# Nanobody substitutions against a Nonomuraea protein

The target is a putative restriction endonuclease domain-containing protein from Nonomuraea.

Target sequence: MHQRVIYRLQRLLDDALPPEMEPVQTVNMLVSKKDYYIPDLVILPKDLPDSDGLMFSPKDMLLAVEVGSPSTKLRDEDVKVKAYAKAGIPFYWRVEPDEGPTLYVYELNGDTYGPPTAYKAGTQTTLSKPFPLALDPAQLLE

Starting nanobody, numbered sequentially along the chain: QVQLVESGGGLVQVGGSLRLSCVVSGSPLFFYTIGWYRQAPGKRREMVADITFNGRANYAGSVKGRFTISRDNAKKTSYLQMNNVKPEDTGVYYCRLDSYFDYWGQGTQVTVSS

A model of the two together, with the target as the first chain:
């Protein structure tokens, strides 16, 4: 479930993104010398050089994505969301496969993300930010 | 290709005002922190101000209170409002994206005359 949602989302993003950007799975987001996070998916510029252990700076990340799983604790998601906002990532998406699925879209406002916009499966949605994308969240479980 | 094009430079009297613009082409790379830098002849390029995607601005001490940086994300443009200009503000002004590749514009000349 979780890995299939990530794969399908990566395909949708790759088809819609401008050619200078790419979706990448399971990278290390280095937030300090000793602290890092592992988003399920990020969008960053193409041709960033590979670093040791795929360590990338959050300053180069347009979007971070987390896909919910049965093993994920709500507190752990809250910690990541706060860290991503503090790191300055402009957009954050949360996908909940067990909710239809549902896509929650967050935009950075100061040091925190504002309230999300929820997009439920069964209706085609057109997002304008961070870039134009048409999707029905149901596609993530097909 | 990412391109940054500065405009709005020119001659301005001491105590006067000038507004610089930086247009960034190459969406979606406009999400980076945008900085303004300046270089006087024979001196190092120095930071003037920067502004994050969400609008948080930082200023060099020498311009704080006189200059205001802003950004219009819909127009992919940053503005540097220069008020109460001084002779030491003379130089070439550059905009920059704070990215791994470190994109710079070609610069616009500002000359402060008495």
């Amino acid at each position: 479930m979780h890995q299939r949602v990530i794969y399908r989302l990566q395909r949708l993003l790759d088809d819609a993104l401008p050619p200078e950007m790419e979706p990448v799975q399971t990278v290390n987001m280095l937030v300090s010398k000793k602290d890092y996070y592992i988003p399920d998916l990020v969008i960053l510029p193409k041709d960033l050089p590979d670093s040791d252990g795929l360590m990338f700076s959050p300053k180069d990340m347009l979007l971070a994505v987390e896909v919910g799983s049965p093993s994920t604790k709500l507190r752990d998601e809250d910690v990541k969301v706060k860290a991503y906002a503090k790191a300055g990532i402009p957009f954050y998406w949360r996908v909940e496969p067990d909710e239809g699925p549902t896509l929650y879209v967050y935009e950075l406002n100061g040091d925190t993300y504002g309230p999300p916009t929820a997009y439920k499966a069964g209706t085609q949605t057109t997002l304008s930010k961070p870039f134009p994308l048409a999707l029905d969240p149901a596609q993530l479980l097909e | 290709q990412v391109q940054l094009v500065e405009s709005g430079g020119g001659l301005v009297q001491v105590g006067g005002s000038l507004r610089l613009s930086c247009v960034v082409s190459g969406s979606p790379l406009f999400f980076y922190t945008i900085g303004w830098y300046r270089q006087a002849p024979g001196k190092r390029r120095e930071m003037v101000a920067d502004i994050t995607f969400n609008g948080r601005a930082n200023y060099a001490g020498s311009v704080k209170g006189r200059f205001t940086i802003s950004r219009d994300n819909a127009k992919k443009t940053s503005y540097l409002q220069m008020n109460n200009v001084k002779p030491e503000d003379t130089g070439v002004y550059y905009c920059r994206l704070d990215s791994y590749f470190d994109y710079w514009g070609q610069g616009t000349q500002v000359t402060v005359s008495s």

All structures and binding outcomes here are predicted by computation, and none has been measured.

## Ser27Tyr and Phe31Ile

With tyrosine in place of Ser27 and isoleucine in place of Phe31, both in the binder's CDR1 loop, predicted binding is reduced. Ser27 only grazes target Glu20, whereas Phe31 lies against a largely hydrophobic target patch of Met21, Asp60, Met61, Leu62 and Pro90. Losing that ring is the likelier cause, though the mutant cannot be placed reliably. The starting design remains the current lead.

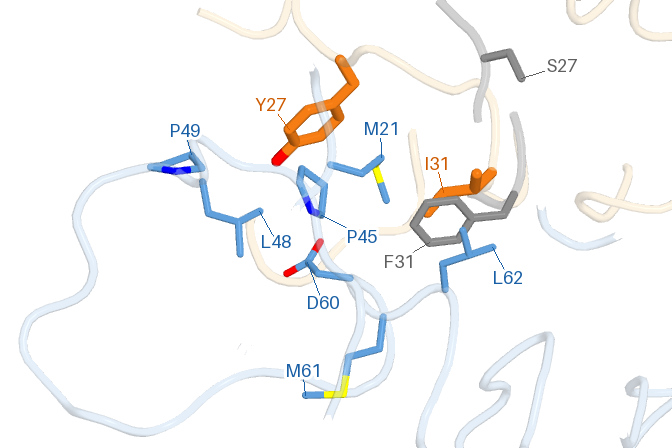
Tyr27 and Ile31 near target Met21, Asp60 and Leu62, with old side chains gray, new ones orange and target residues blue. Each close-up shows one of several predicted models, with close polar atoms joined by dashes; a bond that most other predictions lack is treated as absent in the text.

## Asp98Gly and Phe101Tyr

Glycine in place of Asp98 and tyrosine in place of Phe101, in CDR3, are predicted to impair binding severely. In the current lead, Asp98 forms a salt bridge with target Lys59, and Phe101 rests on target Asp47 and Leu48. The mutant's position is uncertain, but glycine removes the charge and may also loosen the loop.

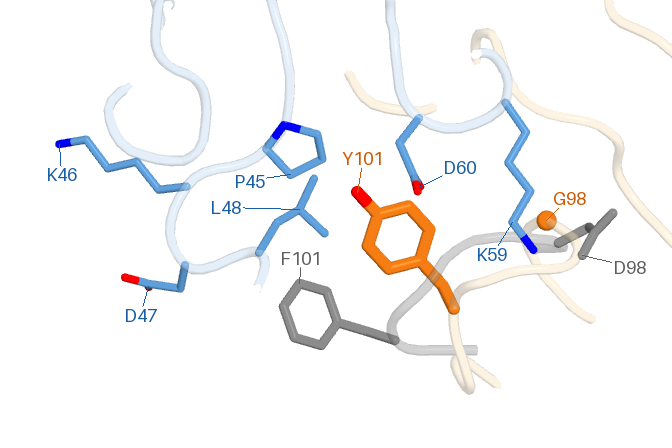
Gly98 and Tyr101 overlaid on the earlier pose, near target Asp47, Leu48 and Lys59.

## Tyr32Arg and Ser99Thr

Arginine in place of Tyr32 and threonine in place of Ser99 make computed binding go up. Tyr32 contacts target Lys59 and hydrogen-bonds to target Asp60, while arginine forms a salt bridge with that aspartate. Position 99 only brushes these two residues, before and after.

The binder also shifts. Its Pro28 and Phe31 gain target Pro45 and its Phe30 gains target Leu62, while Pro28 leaves target Pro18 and Asn54 leaves target Gly110. The benefit could come from the charge pair or the new seating. This mutant becomes the current lead.

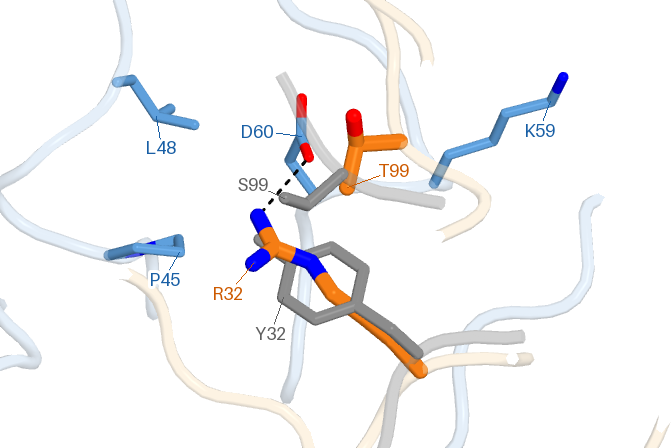
Arg32 and Thr99 beside target Lys59 and Asp60.

## Phe31Ile and Phe53Trp

A mutant with isoleucine in place of Phe31 and tryptophan in place of Phe53 is far less likely to bind, by the model. Phe31 covers the hydrophobic patch, and Phe53 in CDR2 meets neighboring target Pro90, Phe91 and Leu108. No dependable complex emerges. Both replacements are hydrophobic, which suggests that shape matters as well as greasiness.

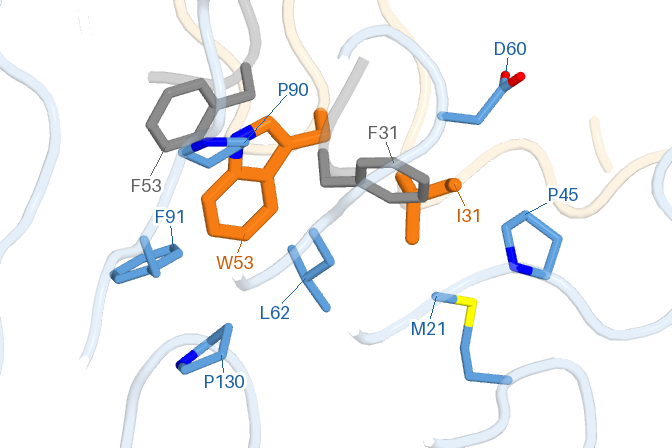
Ile31 and Trp53 with target Met21, Leu62, Pro90 and Phe91.

## Arg32Ala, Tyr100Lys and Phe101Trp

Alanine in place of Arg32, lysine in place of Tyr100 and tryptophan in place of Phe101 are predicted to be very damaging. The original residues engage target Asp60, Ser57 and Pro49, respectively. Alanine cannot keep the salt bridge, a plausible cost, but the mutant's contacts are too uncertain to divide the blame.

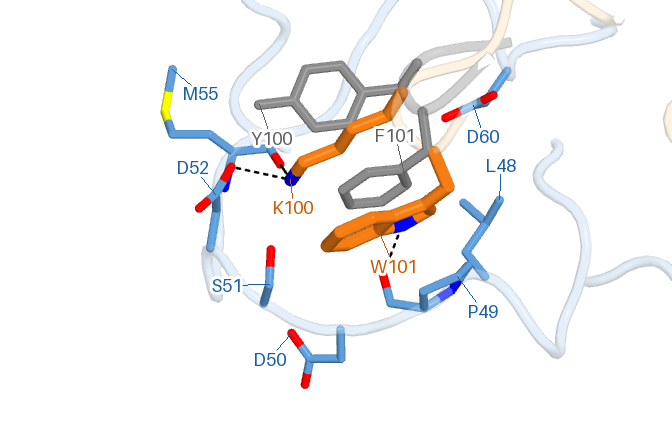
Lys100 and Trp101 near target Pro49, Asp50 and Met55.

## Phe31Gln and Phe101Tyr

With glutamine in place of Phe31 and tyrosine in place of Phe101, computed binding goes down sharply. The model finds no convincing arrangement. A polar amide is probably a poor substitute for a ring among the target's methionines, leucine and prolines, although the added hydroxyl at 101, by target Pro49, may contribute.

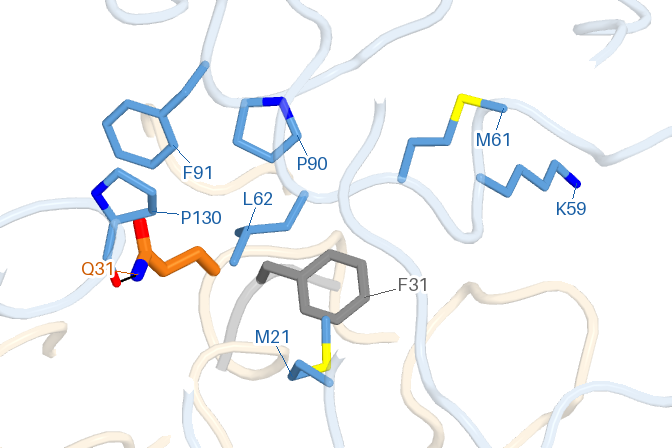
Gln31 among target Met21, Met61, Leu62 and Pro90.

## Gly26Val, Asp98Asn and Thr99Lys

This mutant has valine in place of Gly26, asparagine in place of Asp98 and lysine in place of Thr99, and predicted binding is greatly reduced. Gly26 and Thr99 hardly reach the target, but Asp98 pairs with target Lys59. Neutralizing it and adding a positive neighbor could turn attraction into repulsion, though there is no trustworthy pose to check.

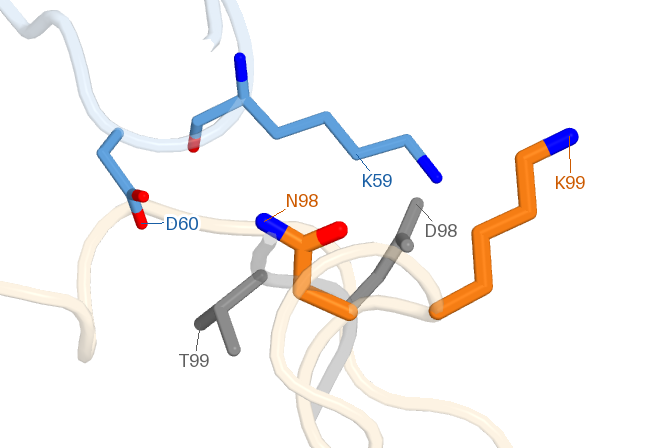
Asn98 and Lys99 overlaid on the earlier pose, beside target Lys59 and Asp60.

## Phe30Tyr, Asp98Leu and Tyr103Ile

Tyrosine in place of Phe30, leucine in place of Asp98 and isoleucine in place of Tyr103 are predicted to impair binding heavily. Position 30 keeps its contact with target Leu62, and 103 loses only a glancing one with target Pro49. Leu98, however, gives up the salt bridge and scarcely reaches target Lys59, again pointing to a role for the acid.

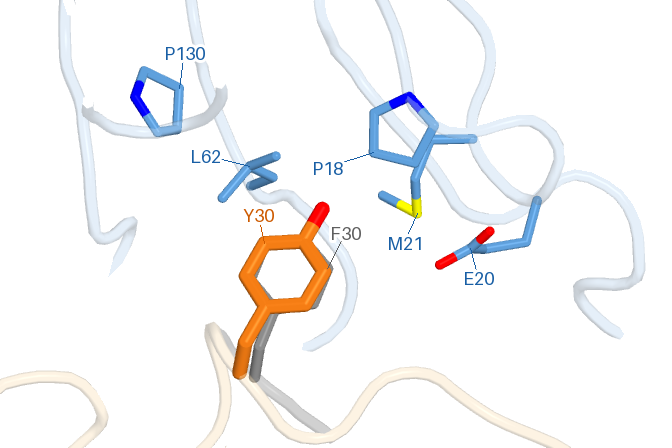
Tyr30 near target Met21, Leu62 and Pro130.

## Pro28Gly, Phe31Leu and Phe53Tyr

With glycine in place of Pro28, leucine in place of Phe31 and tyrosine in place of Phe53, the design is much less likely to bind, by the model. Pro28 normally sits against target Glu20, Met21 and Pro45, so all three substitutions alter packing residues. Added flexibility, a lost ring or a new hydroxyl could each explain why no clear binding mode appears.

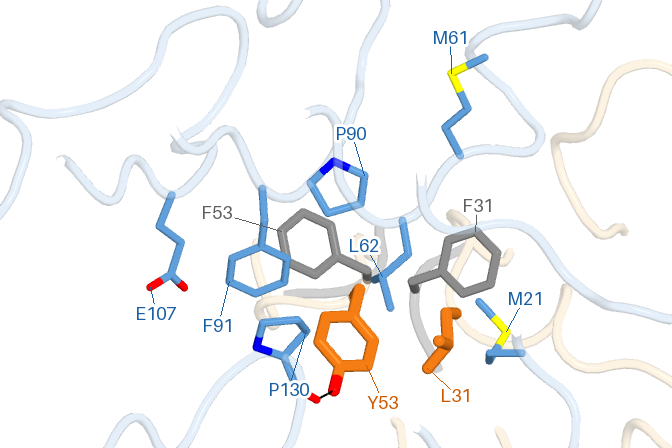
Leu31 and Tyr53 with target Met21, Pro90, Phe91 and Glu107.

## Tyr100Arg and Phe101Asn

Arginine in place of Tyr100 and asparagine in place of Phe101 are predicted to be advantageous. Arg100 keeps the contact with target Ser57 and adds a hydrogen bond to the backbone of target Met55. Where Phe101 leans on target Pro49, asparagine only skims Pro49 and Asp50. Binder Phe53 also gains target Glu107.

Polar side chains may suit these target loops, though neither substitution is tested alone. Both are carried into the current lead.

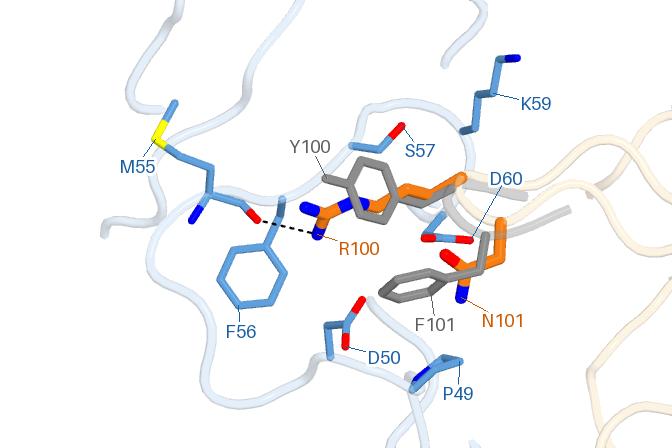
Arg100 and Asn101 near target Pro49, Asp50, Met55 and Ser57.

## Phe31Trp and Asn54Gln

Given tryptophan in place of Phe31 and glutamine in place of Asn54, computed binding goes down steeply. Trp31 touches the same target residues as phenylalanine, and Gln54 preserves the hydrogen bond to the backbone of target Leu108. Elsewhere, binder Phe30 loses target Met21 and binder Phe53 loses target Glu107. Extra bulk may displace these neighbors, but such small changes hardly explain so large a drop.

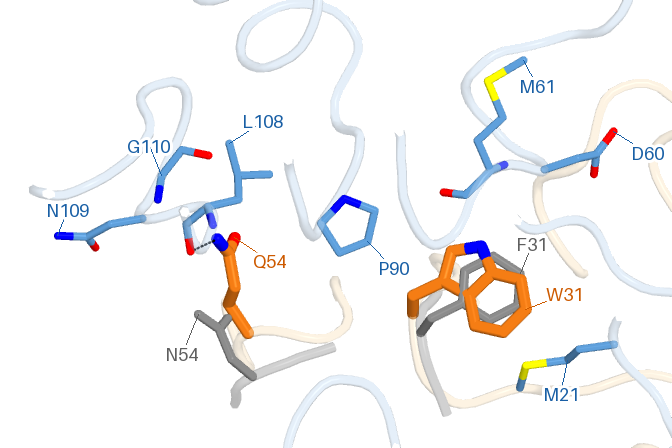
Trp31 and Gln54 with target Met21, Pro90 and Leu108.

## Phe31Trp, Arg32Tyr and Thr99Ser

Tryptophan in place of Phe31, tyrosine in place of Arg32 and serine in place of Thr99 are predicted to be highly damaging. The mutant enlarges the ring on the hydrophobic patch and gives up the salt bridge to target Asp60. Without a reliable placement, it cannot by itself tell us which matters.

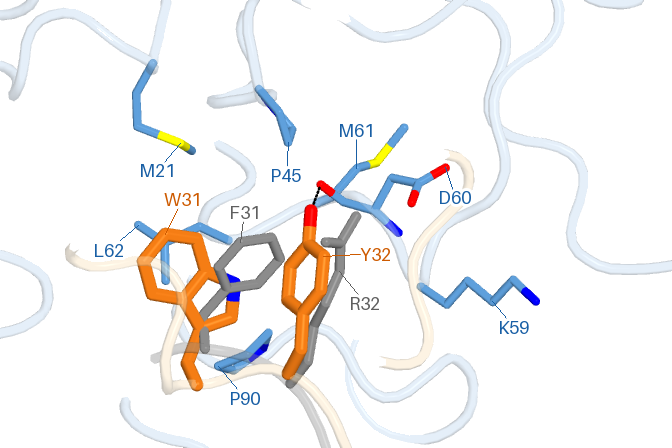
Trp31 and Tyr32 near target Met21, Lys59 and Asp60.

## Arg32Tyr, Gly55Glu and Thr99Ser

With tyrosine in place of Arg32, glutamate in place of Gly55 and serine in place of Thr99, predicted binding is improved. Tyr32 trades the salt bridge for a hydrogen bond and packing with target Asp60, and position 99 remains marginal. Binder position 55, in CDR2, has no stable target contact before or after, so the contacts do not explain the gain.

This becomes the current lead, with 32 and 99 restored to their starting residues. The previous mutant shares both reversions, which casts suspicion on its Trp31.

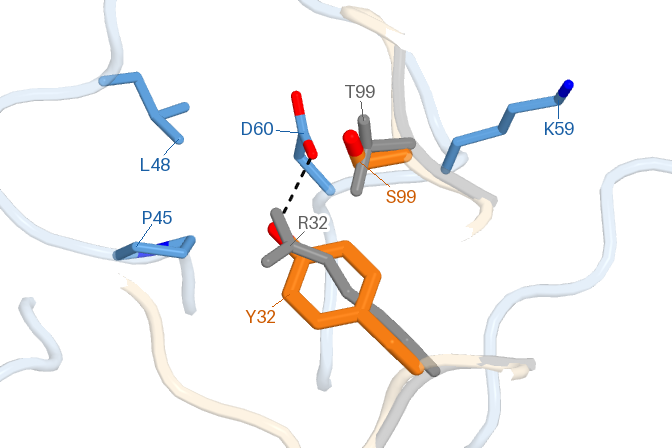
Tyr32 and Ser99 beside target Lys59 and Asp60.

## Phe31Trp and Thr52Asp

Tryptophan in place of Phe31 and aspartate in place of Thr52 are predicted to impair binding. On the target, the larger ring gains Leu44 and a hydrogen bond to the Asp60 backbone but leaves Pro90. Binder Arg100 adds a backbone hydrogen bond to Asp60, and position 52 has no lasting contact either way. Meanwhile, binder Phe53 loses target Phe91 and Glu107, so the new bonds may not repay the lost packing.

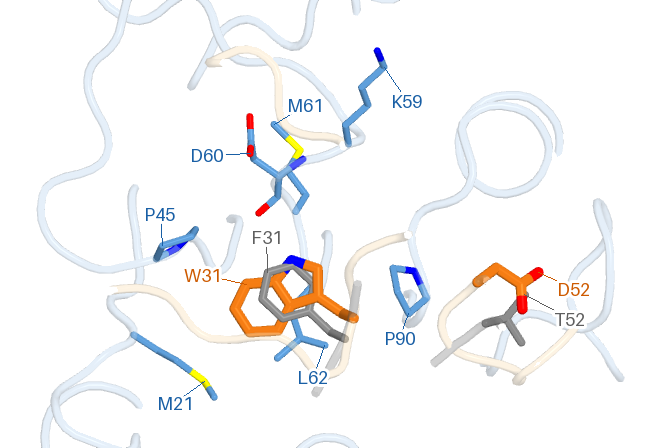
Trp31 and Asp52 with target Met21, Asp60 and Pro90.

## Arg100Phe, Asn101Pro and Tyr103Thr

Phenylalanine in place of Arg100, proline in place of Asn101 and threonine in place of Tyr103 leave predicted binding essentially unchanged. Phe100 retains target Ser57, adds target Lys59 and hydrogen-bonds through its backbone to target Asp60. Binder Asp102 gains a salt bridge with Lys59, while 101 and 103 lose their faint contacts around target Pro49. This stretch appears permissive, but the current lead stays as it is.

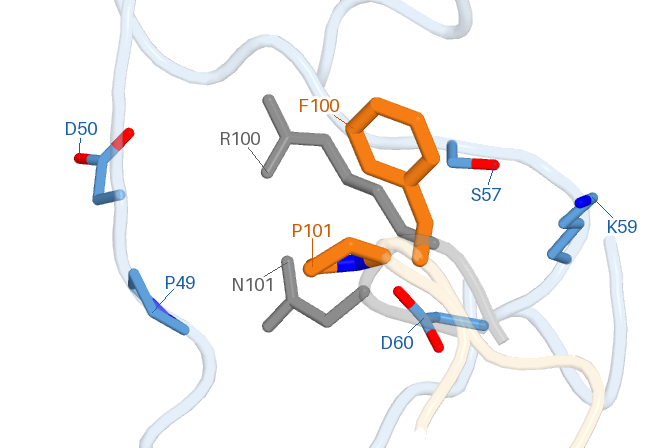
Phe100 and Pro101 near target Pro49, Ser57, Lys59 and Asp60.

## Phe31Trp and Ile34Val

Tryptophan in place of Phe31 and valine in place of Ile34 make the design far less likely to bind, by the model. Neither residue at 34 steadily touches the target. Position 31 loses target Asp60, although binder Ser99 gains a hydrogen bond to it. Binder Phe53 again loses target Glu107, a recurring hint that tryptophan disturbs the fit of CDR2.

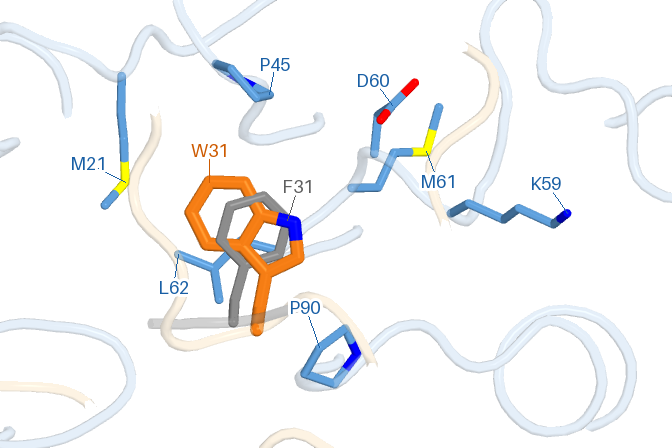
Trp31 among target Met21, Pro45, Leu62 and Pro90.

## Tyr32Asn, Phe53His and Arg100Pro

With asparagine in place of Tyr32, histidine in place of Phe53 and proline in place of Arg100, predicted binding is strongly reduced. The new contacts cannot be assigned with confidence. Asparagine may fall short of target Asp60, histidine brings polarity to target Pro90 and Phe91, and proline could distort the loop facing target Ser57.

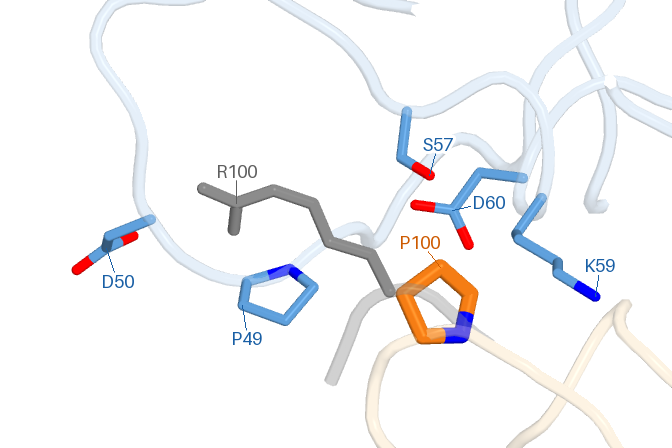
Pro100 near target Ser57, Lys59 and Asp60.

## Pro28Phe and Tyr32Asp

Phenylalanine in place of Pro28 and aspartate in place of Tyr32 send computed binding far down. The model settles on no credible pose. A large ring may not fit where proline meets target Glu20, Met21 and Pro45, and aspartate would likely repel target Asp60, to which tyrosine hydrogen-bonds.

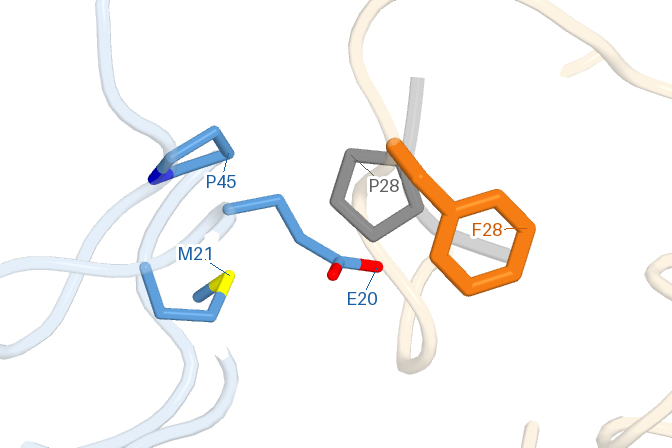
Phe28 overlaid on the earlier pose, beside target Glu20, Met21 and Pro45.

## What the predictions favor

The best design has glutamate in place of Gly55, arginine in place of Tyr100 and asparagine in place of Phe101. Its predicted binding is much improved over the start, and its interface is modelled with confidence.

Final sequence: QVQLVESGGGLVQVGGSLRLSCVVSGSPLFFYTIGWYRQAPGKRREMVADITFNERANYAGSVKGRFTISRDNAKKTSYLQMNNVKPEDTGVYYCRLDSRNDYWGQGTQVTVSS

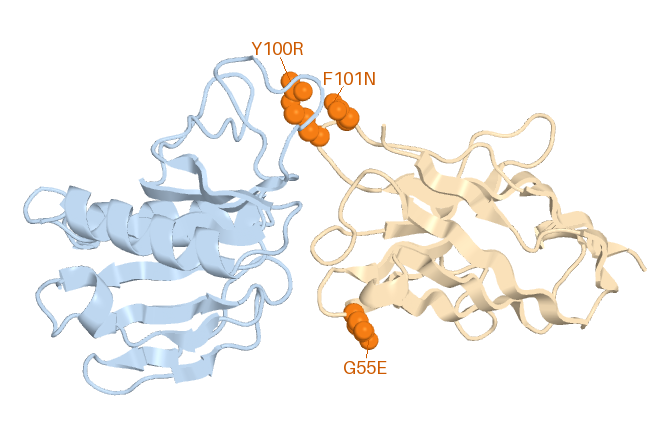
The final complex, with the target pale blue, the binder pale orange and the substituted side chains as orange spheres.

The predictions favor a hydrophobic center built on binder Phe31, which covers target Met21, Pro45, Asp60, Met61, Leu62 and Pro90. Binder Pro28 and Phe30 flank it, and Phe53 extends the packing across target Pro90, Phe91, Glu107 and Leu108. Every mutant replacing Phe31 or Phe53 fares worse, although each carries other substitutions too.

Around that center, the model prefers an acid at binder position 98 for target Lys59, and tyrosine or arginine at 32 to reach target Asp60. Binder Asn54 and Arg56 add hydrogen bonds to the target's Leu108 backbone and Asn109, respectively. Positions 100 and 101 offer more freedom: arginine with asparagine is favored, and phenylalanine with proline does about as well alongside Thr103.

The predictions argue against resizing the rings at 31 and 53 or making them more polar, replacing Pro28, shortening the side chain at 32, and removing the negative charge at 98.